Side-chain swaps in a minibinder against a Serratia AraC effector-binding domain

The site on this target, an AraC effector-binding domain-containing protein from Serratia, posed a problem of mixed chemistry. Aromatic rings, prolines and small aliphatic groups lay among acidic and basic side chains, so a binder had to cover nonpolar surface without stranding the charges beside it.

Target sequence: MFNVNITKLAPMRIIGLPHTGTYGEINRTFTELYQLVTSRQLFRPGILGVAIYYDDPDVTPVEKLRAFAAISAPTDVTAETPLVEQFTPGGDHAVLVFQGPYVGLHDAYKWLFETWLLESGRTMGNAPPYEVYLNDPSNTSPPDLLTEIRVPLAEA

Starting minibinder, 67 residues: SMTRKEIFKRMDELKDEFEARYGEENFSMEKVAEIRDKNPDSEEAKELAAAWQEMMDEFIYLRALLR

All structures and outcomes here came from a structural model, and are plausible predictions untested by experiment. Each design made one swap in the incumbent, the best binder up to that point.

The first design put glutamate in place of Tyr61, in the binder's third helix. The starting binder had no reliable placement on the target, so the tyrosine had no assignable partners. With the swap, the complex was predicted to form more readily, and Glu61 was carried forward. The glutamate lightly brushed the target's Thr22, Tyr23, Gly24 and Pro57. Such faint contact suggested that the gain came from shedding a bulky ring, or from having a polar group at this edge.

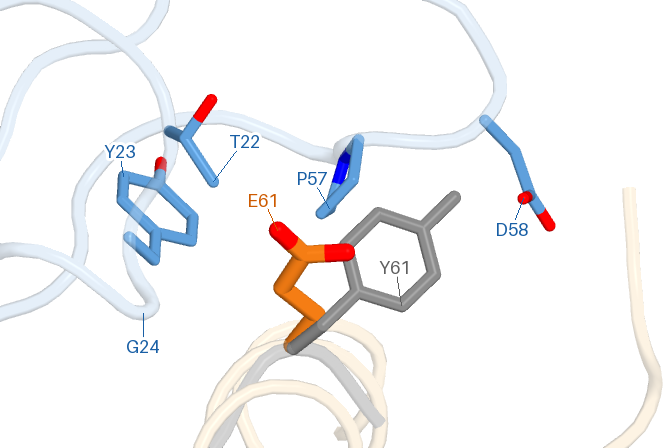
Glutamate in place of binder Tyr61 near target Thr22, Tyr23, Gly24, Pro57 and Asp58, with the old side chain gray, the new one orange and target residues blue. Each close-up shows one of several predicted models, with close polar atoms joined by dashes; the text goes by what most predictions agree on, which may be fewer bonds.

Next came tyrosine in place of Phe59, a third-helix residue that rested against the target's Val103 and His106. Incorporating it reduced predicted affinity, and the incumbent stood. The new ring kept both partners, but binder Arg67 came away from target Asp56. The hydroxyl may have been awkward to accommodate, nudging the helix.

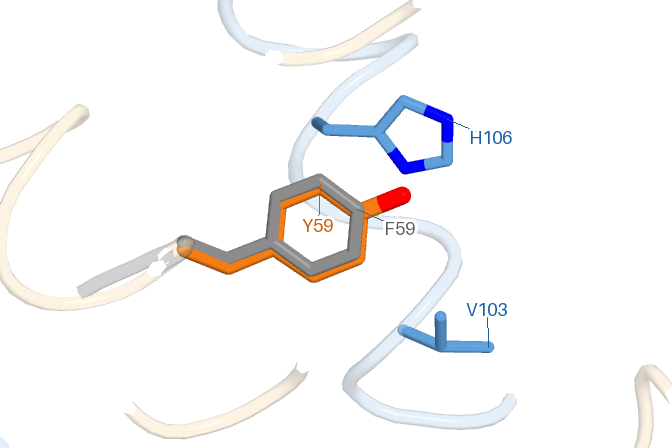
Tyrosine in place of binder Phe59, with target Val103 and His106.

Tyrosine was then tried in place of Phe27, which lay in a binder loop and touched target Val103. Computed affinity increased relative to the incumbent, and Tyr27 was kept alongside Glu61. The ring still met Val103, and binder Glu30 gained contact with target Pro143. A loop position may have let the hydroxyl reach water while the ring continued to cover the valine.

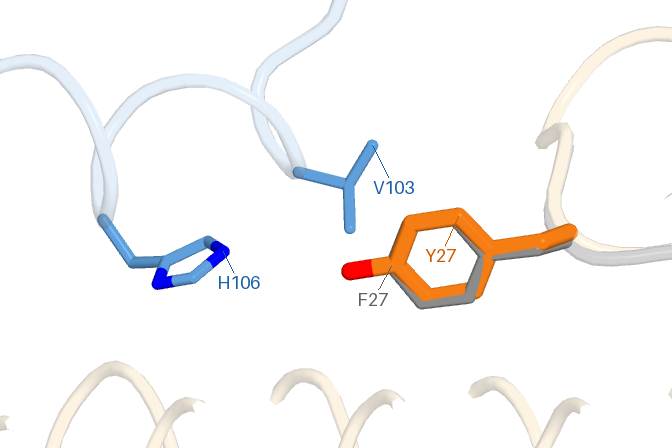
Tyrosine in place of binder Phe27, with target Val103 and His106.

In the binder's first helix, isoleucine went in place of Lys15, which only grazed target His106. The modelled association was far weaker than the incumbent's, and the swap was dropped. The variant had no dependable docked position. So slight a contact hardly explained this, but isoleucine branches at its beta carbon, next to the backbone, and may have disturbed the helix or its packing.

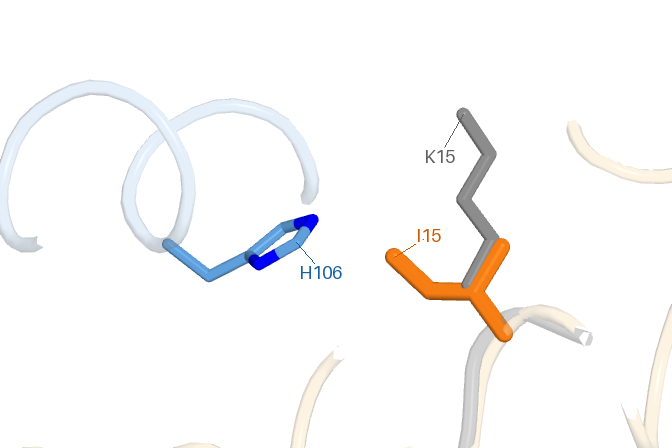
Isoleucine in place of binder Lys15, overlaid on the earlier pose beside target His106.

Tyrosine in place of Phe59 came up again, now in the binder carrying Tyr27, where the phenylalanine still lay against target Val103 and His106. The prediction was strongly affinity-reducing, and Phe59 stayed. Tyrosine touched the same residues, so the contacts did not explain the loss. A cost for partly burying the hydroxyl would fit both attempts.

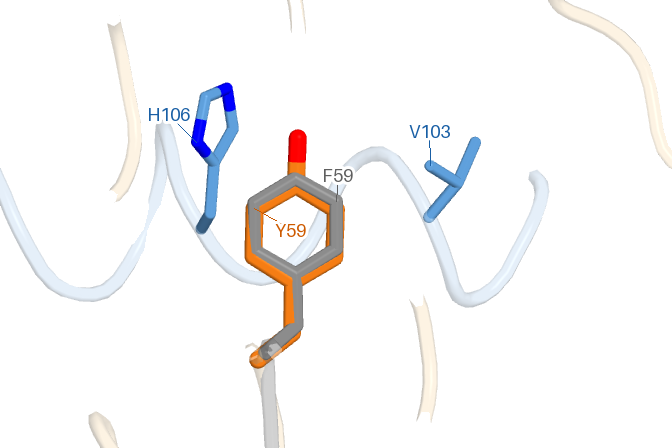
Tyrosine in place of binder Phe59, beside target Val103 and His106.

Valine was put in place of Met55, a third-helix residue in marginal contact with target Val103. The complex was expected to form much less readily, and the incumbent was retained. Valine made no lasting contact with the target. The short, branched side chain may have supported the binder's own structure less well than methionine.

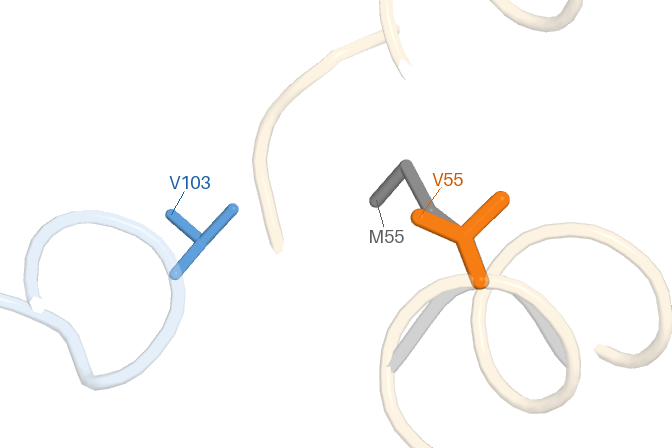
Valine in place of binder Met55, with target Val103.

The binder's second helix received methionine in place of Glu30, which lay against target Pro142 and Pro143. This swap sharply reduced predicted affinity and was discarded. The model could no longer place the binder with confidence. Although prolines can suit a nonpolar partner, this position seemed to prefer a charged, well-hydrated side chain.

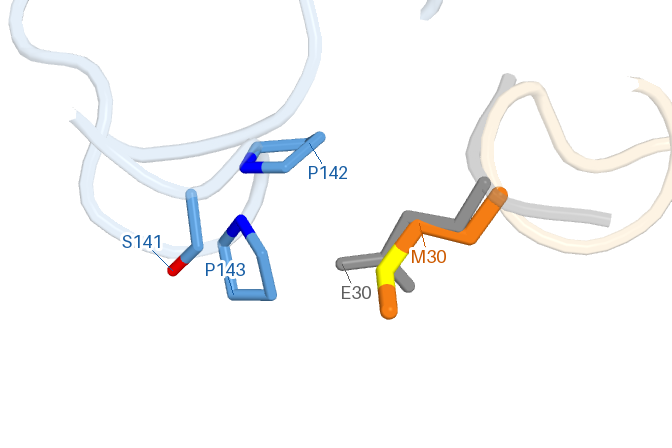
Methionine in place of binder Glu30, with target Ser141, Pro142 and Pro143.

Threonine went in place of Arg63, in the third helix, where the arginine leaned on target Tyr109 and formed a salt bridge with target Glu131. Computed affinity fell far below the incumbent's, and Arg63 was kept. No trustworthy pose emerged. Threonine presumably lacked both the reach to cover the ring and the charge to pair with the carboxylate.

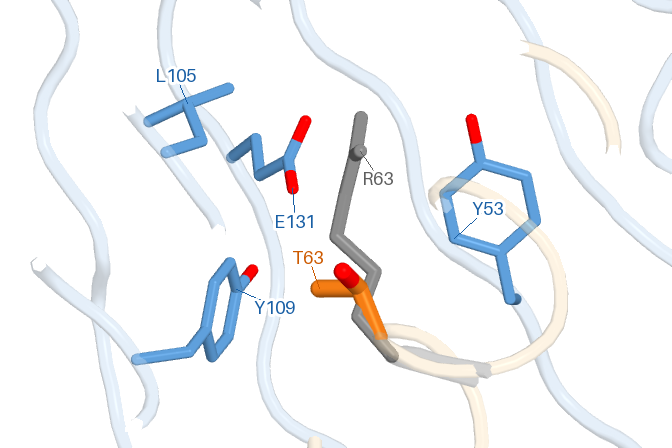
Threonine in place of binder Arg63, overlaid on the earlier pose with target Tyr53, Leu105, Tyr109 and Glu131.

Near the end of the third helix, methionine was tried in place of Leu65, which sat against the target loop of Asp56, Pro57 and Asp58. The modelled association was much stronger than the incumbent's, and Met65 joined Glu61 and Tyr27. Methionine met the same loop residues, and binder Glu61 settled against target Pro57. Meanwhile binder Glu30 left target Pro143, and binder Arg67 lost a hydrogen bond to the backbone of target Tyr53. A flexible, unbranched chain probably followed the loop's contour well enough to outweigh those losses.

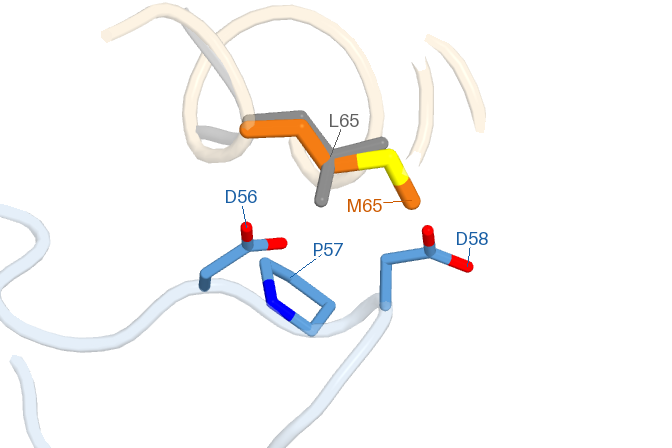
Methionine in place of binder Leu65, with target Asp56, Pro57 and Asp58.

The following design had glutamate in place of Arg63, which still touched target Tyr109 and paired with target Glu131. The swap was predicted to be strongly affinity-reducing and was not adopted. The binder had no reliable placement. Reversing the charge would have set one carboxylate against another, and together with the threonine result this pointed to a need for a long, positive side chain.

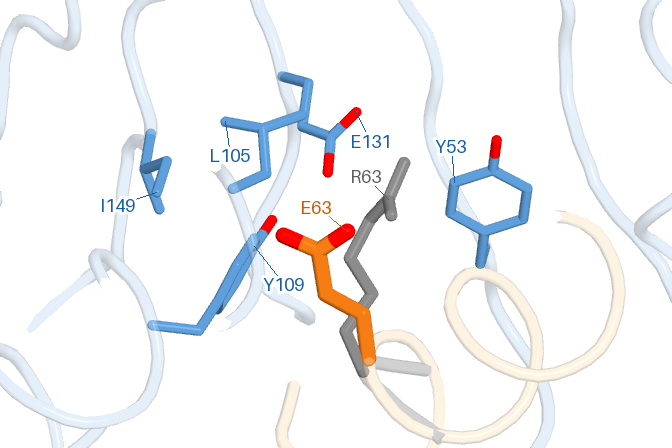
Glutamate in place of binder Arg63, overlaid on the earlier pose with target Tyr53, Leu105, Tyr109, Glu131 and Ile149.

Tryptophan was put in place of binder Glu30, whose remaining partner was target Pro142. The complex was predicted to form far less readily, so the glutamate stayed. The variant found no convincing position on the target. A flexible nonpolar chain and a large ring had now both fared poorly here, suggesting that polarity mattered, though the proline contact did not reveal why.

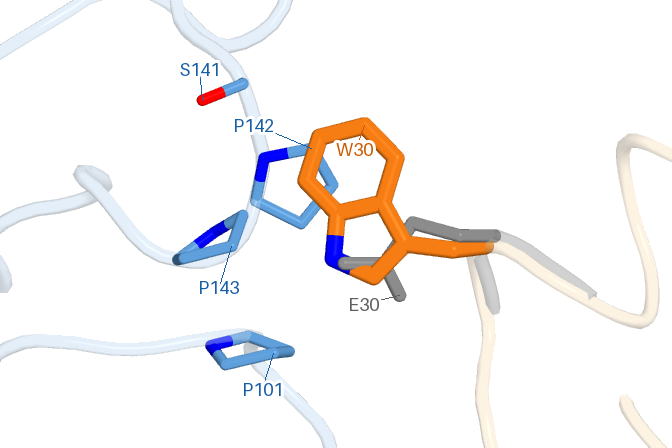
Tryptophan in place of binder Glu30, overlaid on the earlier pose with target Pro101, Ser141, Pro142 and Pro143.

In the first helix, tryptophan went in place of Phe8, which nestled among the target's Tyr109, Lys110, Phe113 and Glu114. Incorporating it lowered computed affinity, and the incumbent held. Tryptophan kept those neighbours and added a hydrogen bond to Glu114, while binder Phe59 regained target Val103. The added contacts did not account for the decline; perhaps the larger ring fitted this helical face less comfortably.

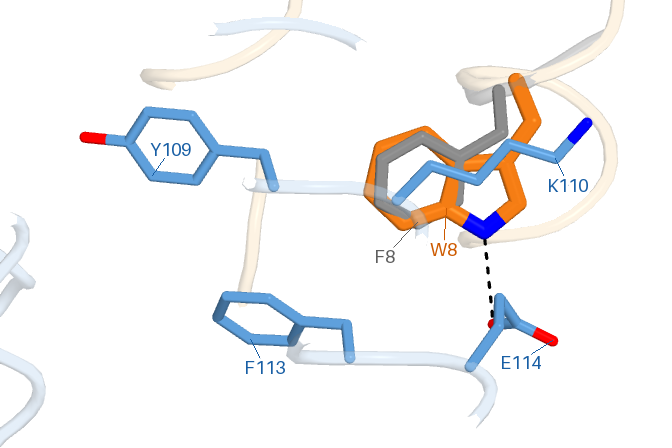
Tryptophan in place of binder Phe8, with target Tyr109, Lys110, Phe113 and Glu114.

Alanine was tried in place of binder Phe59, which in this incumbent rested on target His106. Predicted affinity decreased greatly, and the swap was set aside. No pose could be assigned with confidence. A methyl group probably left a gap where the ring had been. Taken with the tyrosine designs, this implied a position suited to a full but unsubstituted ring.

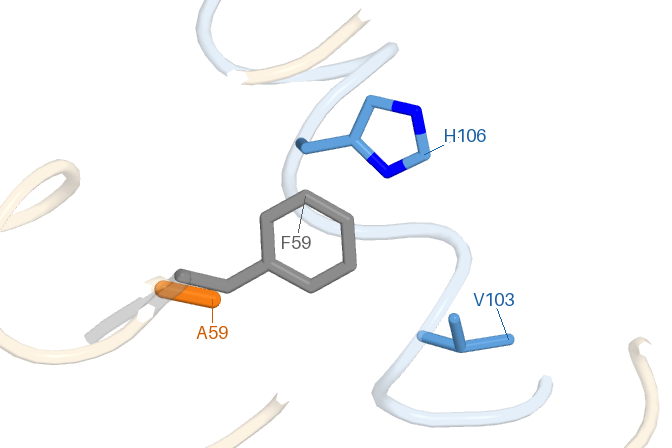
Alanine in place of binder Phe59, overlaid on the earlier pose with target Val103 and His106.

Glutamate went in place of Asp57, a third-helix residue lying against target Gly24. The modelled association was about as strong as before, and the incumbent kept Asp57. Glutamate also met Gly24. Binder Glu61 gained packing against target Tyr23 and hydrogen bonds to the backbone of Tyr23 and Gly24, but left target Pro57, and binder Met65 left target Asp56. The gains and losses apparently cancelled.

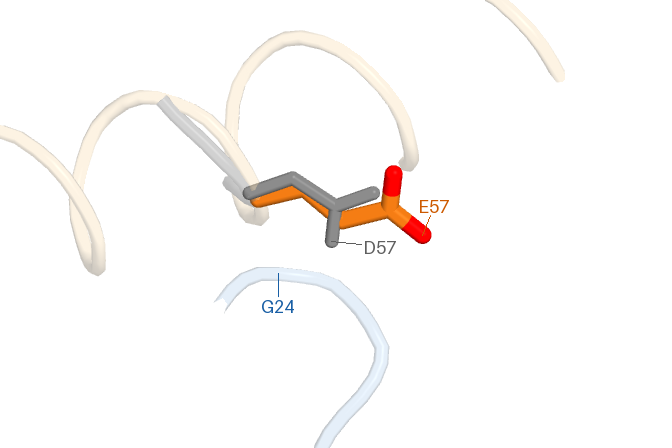
Glutamate in place of binder Asp57, with target Gly24.

Phenylalanine was put in place of binder Met65, which spanned target Asp56, Pro57 and Asp58. The computed effect was strongly affinity-reducing, and methionine remained. The ring touched Pro57 and Asp58 but missed Asp56, and binder Glu61 slipped off Pro57. Elsewhere, the backbone of binder Ser1 gained a hydrogen bond to target Asp58, and binder Glu30 and Phe59 reached target Pro143 and Val103, respectively. A rigid ring, like branched leucine, seemed less able than methionine to conform to this loop.

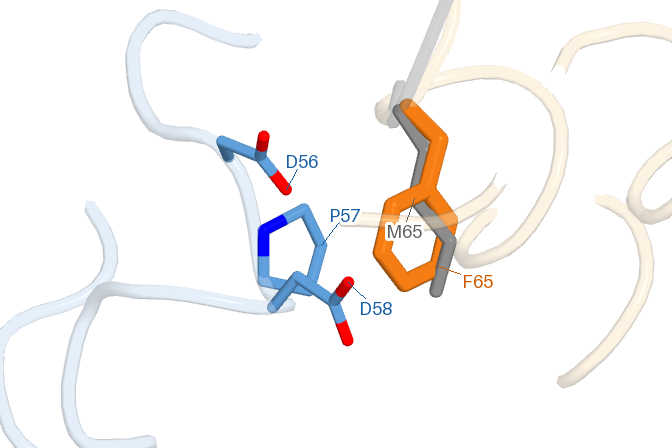
Phenylalanine in place of binder Met65, with target Asp56, Pro57 and Asp58.

Just beyond the third helix, tyrosine went in place of Leu66, which lay against target Tyr109 and Phe113. The complex was expected to form much less readily, and Leu66 was retained. The variant lacked a credible docked arrangement. Tyrosine may have been too long, or too polar at its tip, for the space beside those rings.

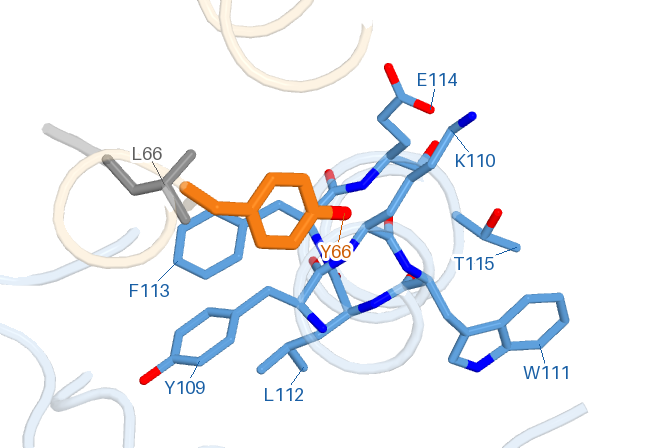
Tyrosine in place of binder Leu66, overlaid on the earlier pose with target residues Tyr109 through Thr115.

Tryptophan was tried in place of binder Met55, which only skimmed target Val103. The swap cut predicted affinity sharply and was not carried forward. Tryptophan pressed against Val103, binder Asp12 gained a hydrogen bond to target His106, and binder Met29 reached target Tyr102. However, binder Met56 lost target Tyr102 and Val103, and binder Met65 lost target Asp56. The large ring probably won its contact by displacing a neighbour. Given the valine result, methionine's size and flexibility appeared to suit the local packing.

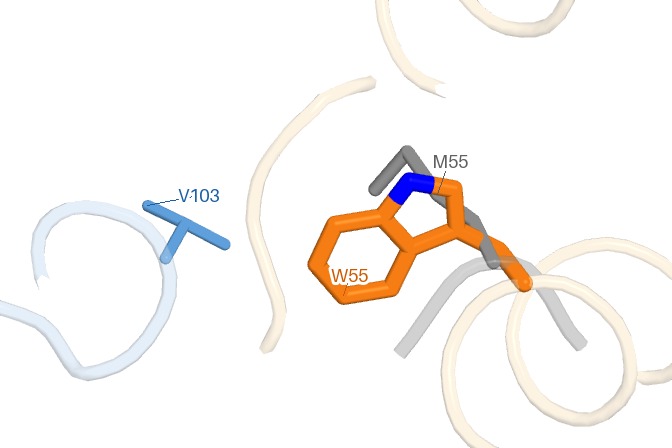
Tryptophan in place of binder Met55, with target Val103.

The first helix received phenylalanine in place of Met11, which rested against target His106. Computed affinity dropped far below the incumbent's, and Met11 stayed. The binder shifted on the target, leaving the new ring without a consistent partner. Binder Phe59 came off target His106, and binder Glu61 off target Pro57. The stiffer, wider side chain probably could not fit the original arrangement.

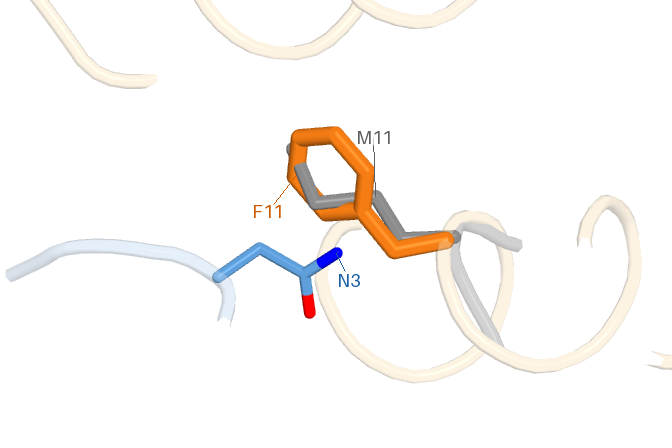
Phenylalanine in place of binder Met11, with the old binder overlaid on the new pose and target Asn3 drawn.

Threonine went in place of Lys15, the first-helix residue in glancing contact with target His106. The modelled association was far weaker than the incumbent's, and lysine was kept. The binder could not be placed reliably. The contacts again offered little explanation, but threonine and isoleucine both removed a charge and introduced beta branching, either of which might have unsettled the binder.

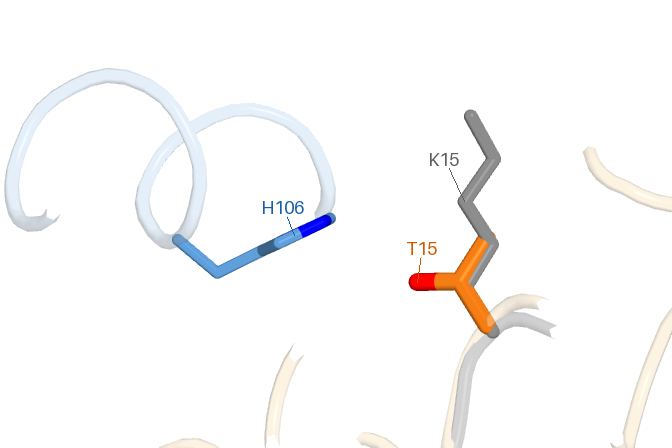
Threonine in place of binder Lys15, overlaid on the earlier pose beside target His106.

The best design overall carried tyrosine in place of Phe27, glutamate in place of Tyr61 and methionine in place of Leu65. It was predicted to bind far better than the start, and its interface was modelled with confidence.

Final sequence: SMTRKEIFKRMDELKDEFEARYGEENYSMEKVAEIRDKNPDSEEAKELAAAWQEMMDEFIELRAMLR

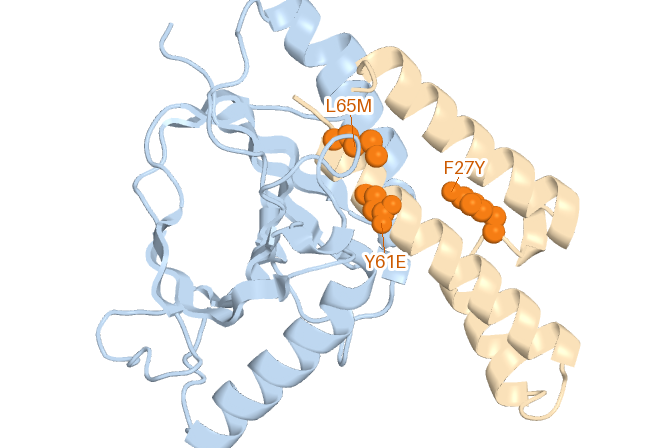
The whole final complex, with the target pale blue, the binder pale orange and the side chains that differ from the start as orange spheres.

The predictions favored a binder whose third helix carried much of the interface. It did best with flexible methionine at 65 along the target's Asp56 to Asp58 loop, glutamate at 61 beside target Pro57, and a long, positive arginine at 63 reaching target Tyr109 and Glu131. Either acidic residue served at 57. Binder Trp52 and Met56 covered target Val103, binder Ile60 and Ala64 met target Tyr23 and Tyr53, and binder Asp12 paired with target Lys110, though none of these was varied.

On the target's helical surface, the predictions favored closely sized nonpolar groups: binder Phe8 and Leu66 against target Tyr109 and Phe113, and binder Met11 and Phe59 against target His106. A ring hydroxyl was favored at binder position 27 but disfavored at 59. The predictions also favored keeping binder Lys15, Glu30 and Met55 despite their modest contacts. They weighed against bulkier aromatics at 8, 11, 55, 65 and 66, beta-branched residues at 15 and 55, nonpolar residues at 30, and loss of the ring at 59 or the positive charge at 63. Added contacts alone did not ensure higher predicted affinity, and a side chain's fit with its neighbours appeared to matter more.